Side-chain replacements in an antibody Fv against a Salmonella transcriptional regulator

The starting design is an antibody Fv that sits against helices and neighbouring loop residues of a helix-turn-helix transcriptional regulator from Salmonella enterica. All structures and changes in binding described here are computed, not measured.

Target sequence: MHMNDDISCLFHSVSLELTSEKVALLIMSDYSKSWTIEELANNLLMSPSLFKKKMYNEVGSITTFINKLKLTEALRRLRTTNESVSKIATFLGYNSVSYFSKVFKKHLDLHPTDLRLKR

Starting design: VH: QVQLVQSGAEVKKPGSSVKVSCKASGGTSSLYIVSWVRQAPGQGLEYLGNIVPISGNANYNEKFKGRVTITADKSTSTAYMELSSLRSEDTAVYYCARRVIYPLSEGEYILVWGQGTMVTVSS VL: DVVMTQSPLSLPVTLGQPASISCRSSQSLLDDDFFPSLNWFQQRPGQSPRRLIYKASNRASGVPDRFSGSGSGTDFTLKISRVEAEDVGVYYCMQSVFWPYTFGQGTKLEIK

Modelled complex:
Amino acid sequence: MHMNDDISCLFHSVSLELTSEKVALLIMSDYSKSWTIEELANNLLMSPSLFKKKMYNEVGSITTFINKLKLTEALRRLRTTNESVSKIATFLGYNSVSYFSKVFKKHLDLHPTDLRLKR
Amino acid sequence: QVQLVQSGAEVKKPGSSVKVSCKASGGTSSLYIVSWVRQAPGQGLEYLGNIVPISGNANYNEKFKGRVTITADKSTSTAYMELSSLRSEDTAVYYCARRVIYPLSEGEYILVWGQGTMVTVSS
Amino acid sequence: DVVMTQSPLSLPVTLGQPASISCRSSQSLLDDDFFPSLNWFQQRPGQSPRRLIYKASNRASGVPDRFSGSGSGTDFTLKISRVEAEDVGVYYCMQSVFWPYTFGQGTKLEIK
Repeated sequence: MHMNDDISCLFHSVSLELTSEKVALLIMSDYSKSWTIEELANNLLMSPSLFKKKMYNEVGSITTFINKLKLTEALRRLRTTNESVSKIATFLGYNSVSYFSKVFKKHLDLHPTDLRLKR
Repeated sequence: QVQLVQSGAEVKKPGSSVKVSCKASGGTSSLYIVSWVRQAPGQGLEYLGNIVPISGNANYNEKFKGRVTITADKSTSTAYMELSSLRSEDTAVYYCARRVIYPLSEGEYILVWGQGTMVTVSS
Repeated sequence: DVVMTQSPLSLPVTLGQPASISCRSSQSLLDDDFFPSLNWFQQRPGQSPRRLIYKASNRASGVPDRFSGSGSGTDFTLKISRVEAEDVGVYYCMQSVFWPYTFGQGTKLEIK
């Protein structure tokens, strides 16, 4: 185990004081689910407007925050399993491998296949 | 506090090969990418290729038409770049550069460069 | 290959004055929902390069705030708000959007 896919870079210890920490737990419980702002707010017992305000203050972009969580799981699966890039993208709730690869490149500045064993 | 130390300068004849090493010390991460870049005397920078050592996957600039081979030895934290069929035009300083891969960090991942290796190709 | 064209190639500047370096790509680096992977490097005389700016506008760790990057699509700019003696060197832009990654020709900054 050489690379730490440790989600703890966002959450040094599990604490449910922050709205973003609660969102992270919801996302990680089902990576493939497409969450709406209303669904997230409802699950956290907040109005949509309060939810948006708290998330903006904590992380800025909700979309970017969720993508970073999903990319951490992508890295783990690319390193530890033989799942295809397509299967990983589908598991993480991306509609296409092309879009997943673009998000991956944006945040990690490399292609998902760069992490696969050389053939 | 990662440092990259490259192998020493080399003088080579046309048609031969050179293999430059790039050893990392002080780092703890196993997930990183190593890039190779060269700079001919008085010229700009040119990207040769890269490798992700944990997978062994390398990408090459087609300009070199299969003359470049990039490899890594995870156990020694050392990357290698081998350039074959050397020409006088390959005279350059060859650099390695290393970037750790962390998707959850808000900051820039630190990019570290080796000191460079002068390769001189002359008859 | 994407051609990166820098302007000017030689940039004499008076100490304390601003400097601006332009970089133009032969293809748009813009993607709909993503920032371009456009980098700026500084190479001081006799030294290895170091990264100043990544993703067009983000300052790398340890880089003074007098350095800034901007631009999108095909046109990018590196600015130094007040040039210091230690800023002498060659500046390169590099795109890491399309393979192979390519550098500009370099801009040599000198104190006049």

Residues are numbered sequentially along each chain, and binder residues are marked VH or VL. In CDR-H3, VH Ile101, Pro103 and Leu104 lie on a leucine-rich target surface, with VH Arg99 and Glu106 making polar contacts. CDR-H1 lies by target Leu75 and Arg79, while CDR-H2 follows target Thr113 to Leu115. The VL loops face target Lys102, Lys105 and Lys106. Each mutant is compared with the reference, the best design so far, beginning with this one.

Q: Which direction does predicted binding move with VH Leu104→Phe?

A: Upward. In CDR-H3, the leucine contacts target Ile7, Leu10, Lys68, Leu69 and Thr72. Phenylalanine keeps Lys68 and Leu69 and trades the others for target Phe65, while VH Leu31 loses contact with target Met3. An aromatic ring may fit this hydrophobic patch better because it can meet another ring. This mutant becomes the reference.

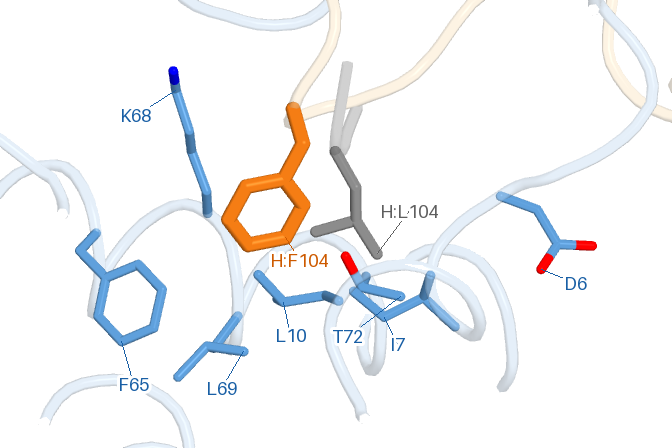
VH Leu104→Phe near target Phe65, Lys68 and Leu69, with the old side chain gray, the new one orange and target residues blue. In every panel, a dashed line is a polar contact in that particular model; the description keeps to bonds found in a majority of the models.

Q: What is the impact of VH Asn57→Leu on computed binding strength?

A: It decreases. This CDR-H2 asparagine hydrogen-bonds to the backbone of target Thr113 and rests against target Asp114 and Lys118. Leucine keeps the packing, but its side chain cannot form a hydrogen bond, which probably explains the loss. The reference keeps asparagine.

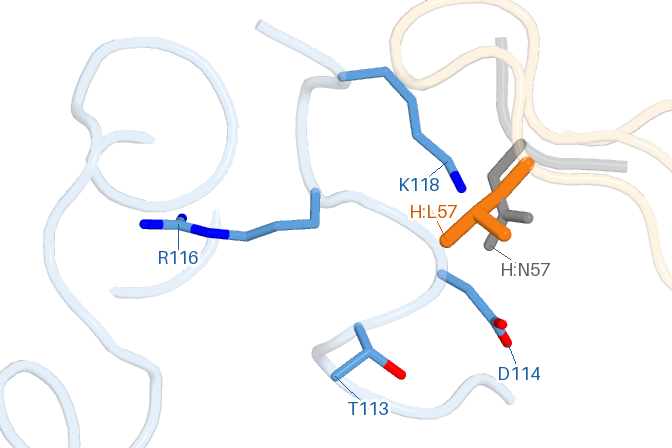
VH Asn57→Leu with target Thr113, Asp114 and Lys118.

Q: Is modelled binding preserved, improved or reduced following VH Arg99→Tyr?

A: Greatly reduced. From the base of CDR-H3, arginine hydrogen-bonds to the backbone of target Leu108 and Asp109. The mutant cannot be placed reliably on the target, so its contacts are unknown. A rigid tyrosine plausibly cannot reproduce the way arginine's long side chain donates hydrogen bonds to backbone carbonyls. Arginine stays.

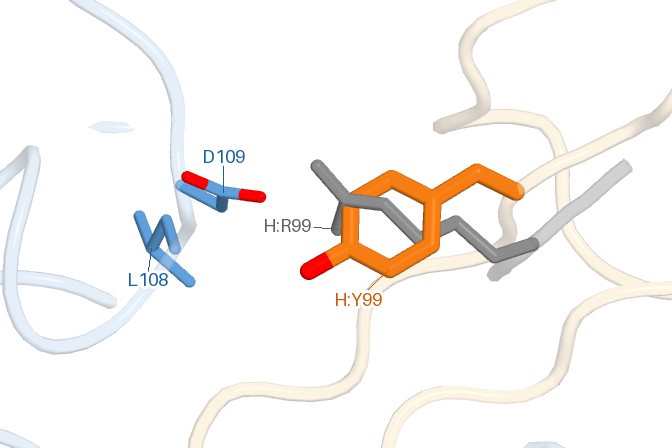
VH Arg99→Tyr with target Leu108 and Asp109.

Q: How is VH Ser55→Phe expected to alter recognition of the target?

A: Recognition worsens in the prediction. The CDR-H2 serine hydrogen-bonds to the backbone of target Asp114 and lies against target Leu115 and Arg116. No dependable arrangement of the complex emerges with phenylalanine. Losing the hydroxyl, crowding a close approach to the backbone, or both could be responsible. The replacement is dropped.

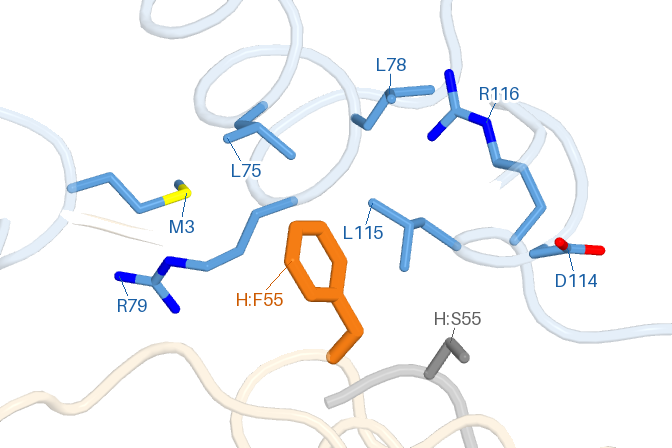
VH Ser55→Phe with target Asp114, Leu115 and Arg116.

Q: Is a gain, a loss or no change predicted from VL Phe35→Trp?

A: Essentially no change. This CDR-L1 phenylalanine only grazes target Lys106, whereas tryptophan lies more fully against it. The added contact brings no evident benefit, suggesting that either ring serves here. The reference keeps phenylalanine.

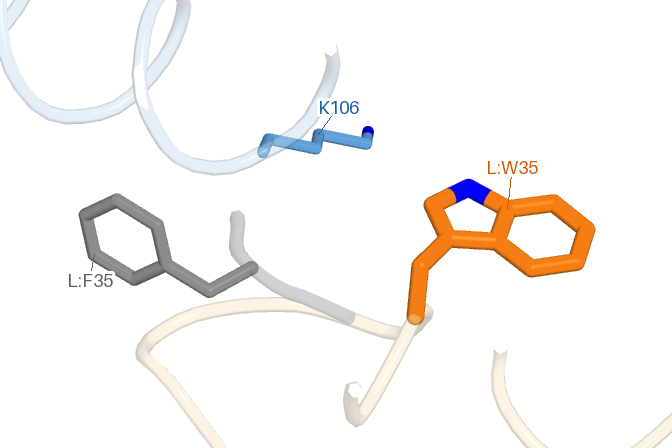
VL Phe35→Trp beside target Lys106, with the old binder laid onto the new pose.

Q: Which way does computed binding move with VH Leu31→Arg?

A: Sharply downward. The CDR-H1 leucine rests on target Leu75, and the arginine mutant has no trustworthy placement to compare. A likely difficulty is that a long, charged side chain replaces a hydrophobic contact, close to the positive charge of target Arg79. Leucine is retained.

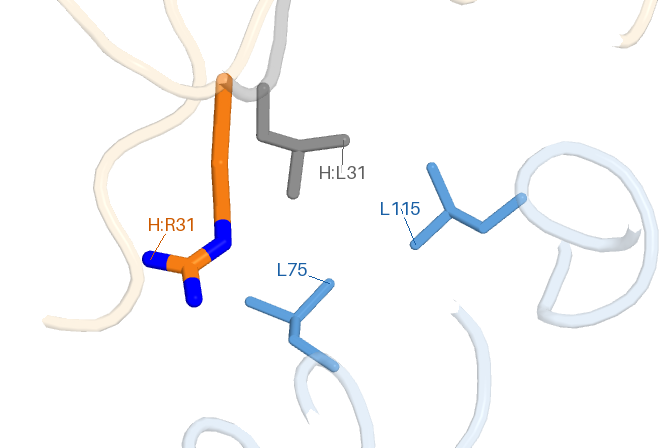
VH Leu31→Arg with target Leu75 and Leu115.

Q: What does VL Val97→Glu do to predicted binding strength?

A: It increases. Valine at this CDR-L3 position has no lasting contact with the target, but glutamate forms a salt bridge with target Lys106. Nearby, VL Asp31 gains packing against target Lys102, and VL Lys55 loses its hydrogen bond to the backbone of target Lys106. The new charge pair on this lysine-rich helix appears to outweigh that loss. This mutant, which also carries VH Phe104, becomes the reference.

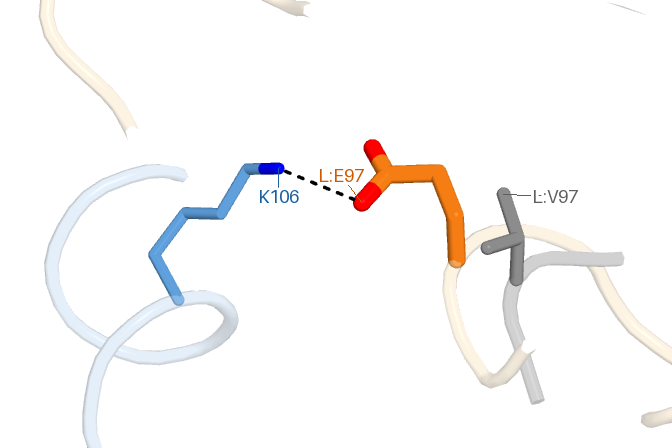
VL Val97→Glu beside target Lys106.

Q: Following VL Pro36→Glu, is expected binding preserved, improved or reduced?

A: Preserved. Proline and glutamate alike only brush target Lys106 from CDR-L1, and no salt bridge forms. Elsewhere, VH Val52 gains contact with target Leu110 and VH Ser55 with target Arg116, without a net benefit. Merely placing an acid near a lysine seems insufficient. Proline stays.

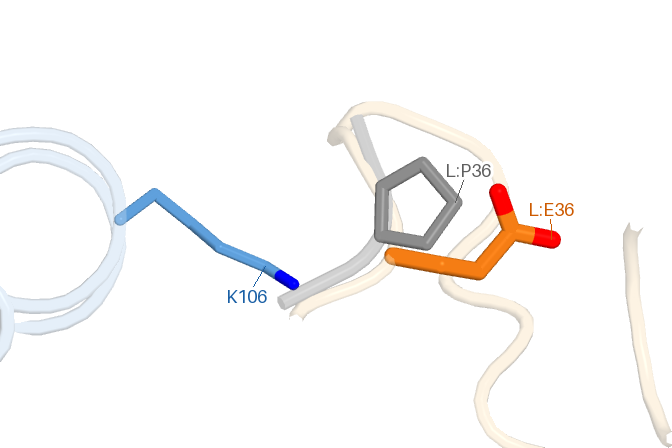
VL Pro36→Glu beside target Lys106.

Q: How does VH Val100→Tyr alter modelled recognition of the target?

A: It is about the same. Neither side chain engages the target consistently, despite lying within CDR-H3. Packing is lost between VH Ile54 and target Arg79 and between VL Asp31 and target Lys102, apparently at little cost. The reference is unchanged.

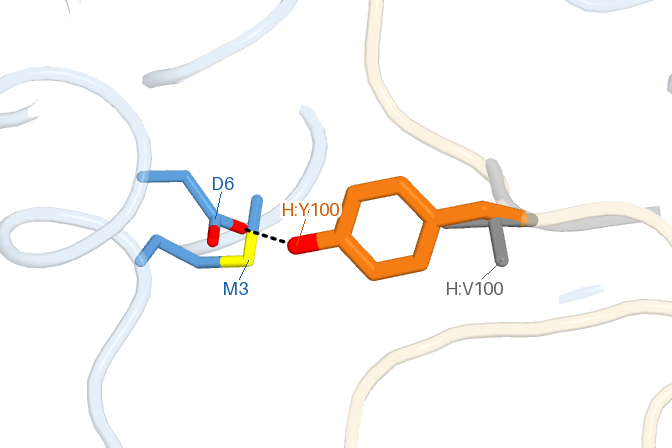
VH Val100→Tyr with target Met3 and Asp6.

Q: Gain, loss or no change in predicted binding from VH Glu106→Phe?

A: Loss. This CDR-H3 glutamate pairs with target Lys68 in the starting design, but has no stable partner in the current reference. Phenylalanine only skims target Met3. VH Ile54 loses contact with target Arg79, though that also happens harmlessly in the previous mutant, so the contacts do not explain the result. Glutamate is kept.

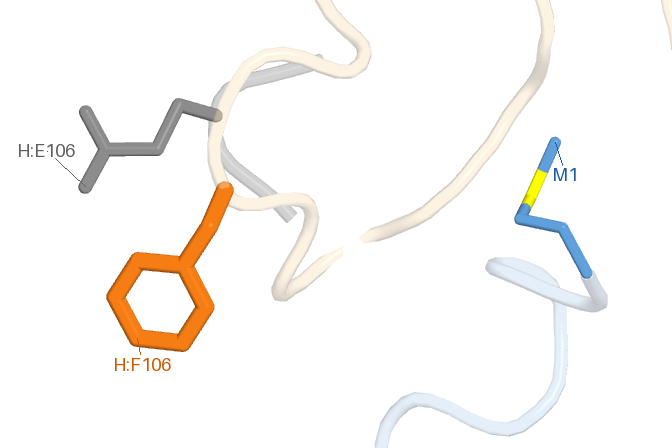
VH Glu106→Phe with target Met1.

Q: Which direction does modelled binding take with VH Ser30→Asn?

A: It stays roughly flat. The CDR-H1 serine hydrogen-bonds to target Arg79, whereas asparagine hardly reaches it, and VH Ile54 also loses contact with that arginine. These interactions seem to contribute little, so a hydrogen bond in a structure need not be an important one. Serine remains.

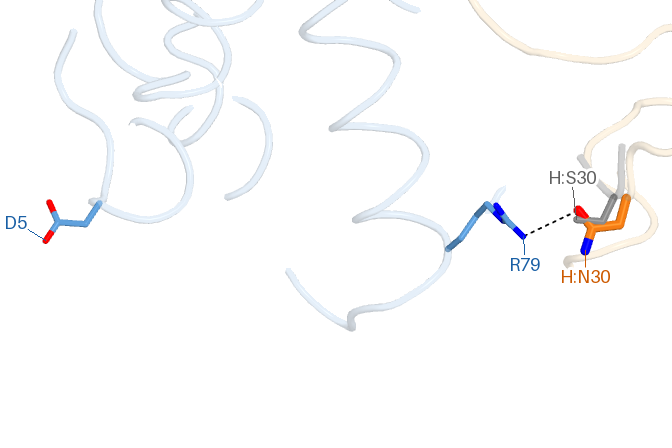
VH Ser30→Asn with target Asp5 and Arg79.

Q: What impact does VH Ser105→Leu have on expected binding strength?

A: It is essentially unaffected. Neither residue holds a contact with the target from this CDR-H3 position, and VH Ile54 again parts from target Arg79. Extra hydrophobic surface presumably offers little without a partner to cover. The replacement is not carried forward.

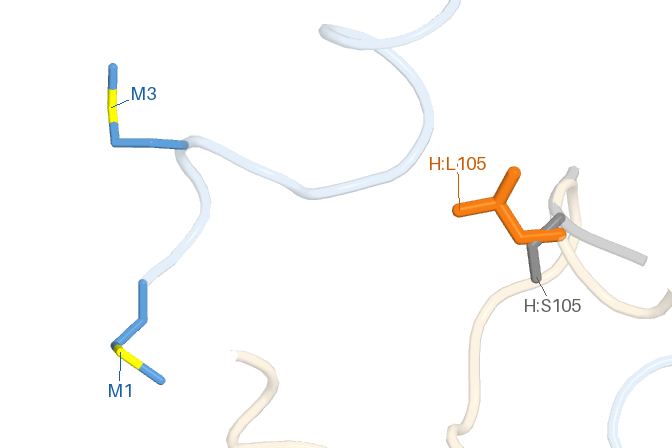
VH Ser105→Leu with target Met1 and Met3.

Q: Is computed binding preserved, improved or reduced by VH Thr28→Ser?

A: Preserved. This CDR-H1 position makes no persistent target contact with either residue, which fits the small effect of removing a methyl group. VH Ser55 gains contact with target Arg116 as VH Ile54 loses it with target Arg79. The reference keeps threonine.

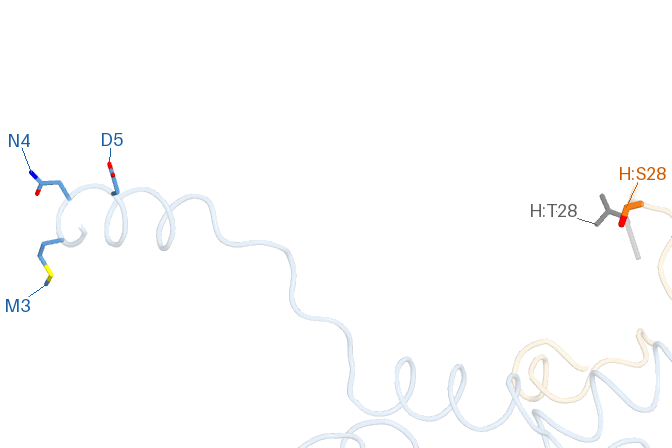
VH Thr28→Ser with target Met3, Asn4 and Asp5.

Q: How does VH Tyr102→Asp change predicted recognition of the target?

A: It improves. The CDR-H3 tyrosine makes only glancing contact with target Met3, Ile7 and Leu108. Aspartate retains just the light touch on Leu108, and VL Asp31 loses packing against target Lys102. These contacts do not account for the gain, though a small polar residue might suit the loop better than an underused ring. This mutant becomes the reference.

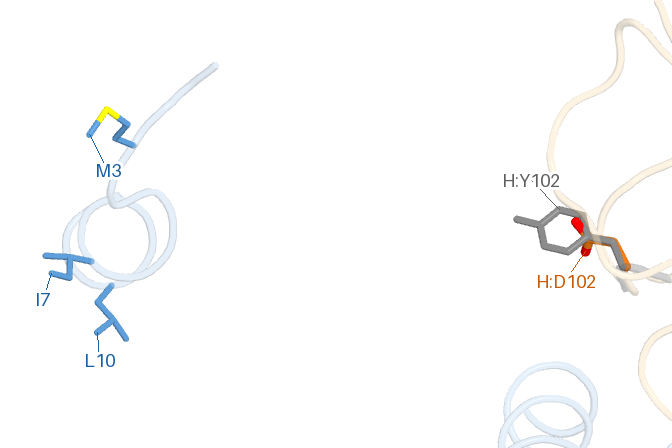
VH Tyr102→Asp with target Met3, Ile7 and Leu10.

Q: Does VH Arg99→Phe bring a gain, a loss or no change in modelled binding?

A: A large loss. Arginine's hydrogen bonds to the backbone of target Leu108 and Asp109 disappear, and phenylalanine finds no regular partner. Hydrogen bonds from VH Asn59 to target Asp114 and from VL Tyr101 to target Lys105 also go. Together with the tyrosine mutant, this suggests that the CDR-H3 arginine anchors the wider interface in a way these rings cannot. The reference stands.

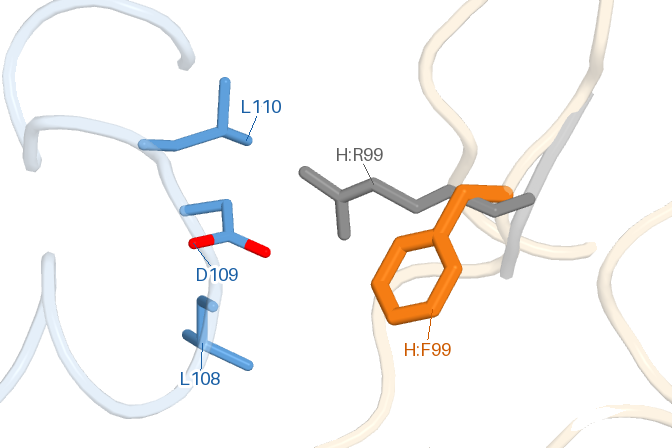
VH Arg99→Phe with target Leu108, Asp109 and Leu110.

The best design overall carries VH Tyr102→Asp/VH Leu104→Phe/VL Val97→Glu. It is predicted to bind far better than the starting design, with moderate confidence in the modelled interface.

Final design: VH: QVQLVQSGAEVKKPGSSVKVSCKASGGTSSLYIVSWVRQAPGQGLEYLGNIVPISGNANYNEKFKGRVTITADKSTSTAYMELSSLRSEDTAVYYCARRVIDPFSEGEYILVWGQGTMVTVSS VL: DVVMTQSPLSLPVTLGQPASISCRSSQSLLDDDFFPSLNWFQQRPGQSPRRLIYKASNRASGVPDRFSGSGSGTDFTLKISRVEAEDVGVYYCMQSEFWPYTFGQGTKLEIK

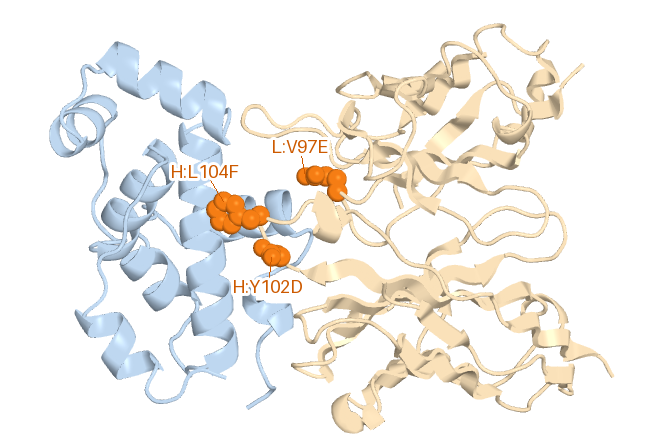
The whole final complex, with the target pale blue, the binder pale orange and side chains that differ from the start shown as orange spheres.

Against this target, the predictions favor a binder that hydrogen-bonds to exposed backbone: arginine at VH 99 for target Leu108 and Asp109, and compact polar residues, VH Ser55 and Asn57, for the stretch around target Asp114. They also favor hydrophobic cover for the helical surface, with VH Leu31 on target Leu75 and an aromatic ring at VH 104 beside target Phe65. VH Ile101 and Pro103 share that surface, although no mutant tests them. On the lysine-rich helix, the preference is for an acid that actually pairs with target Lys106, as VL Glu97 does. Aspartate at VH 102 and glutamate at VH 106 fare better than the aromatic alternatives, for reasons the contacts leave open.

The predictions argue against aromatic replacements at VH 55, 99 and 106, a nonpolar side chain at VH 57, and a positive charge at VH 31. They offer little reward for added bulk at VH 100, VH 105 or VL 35.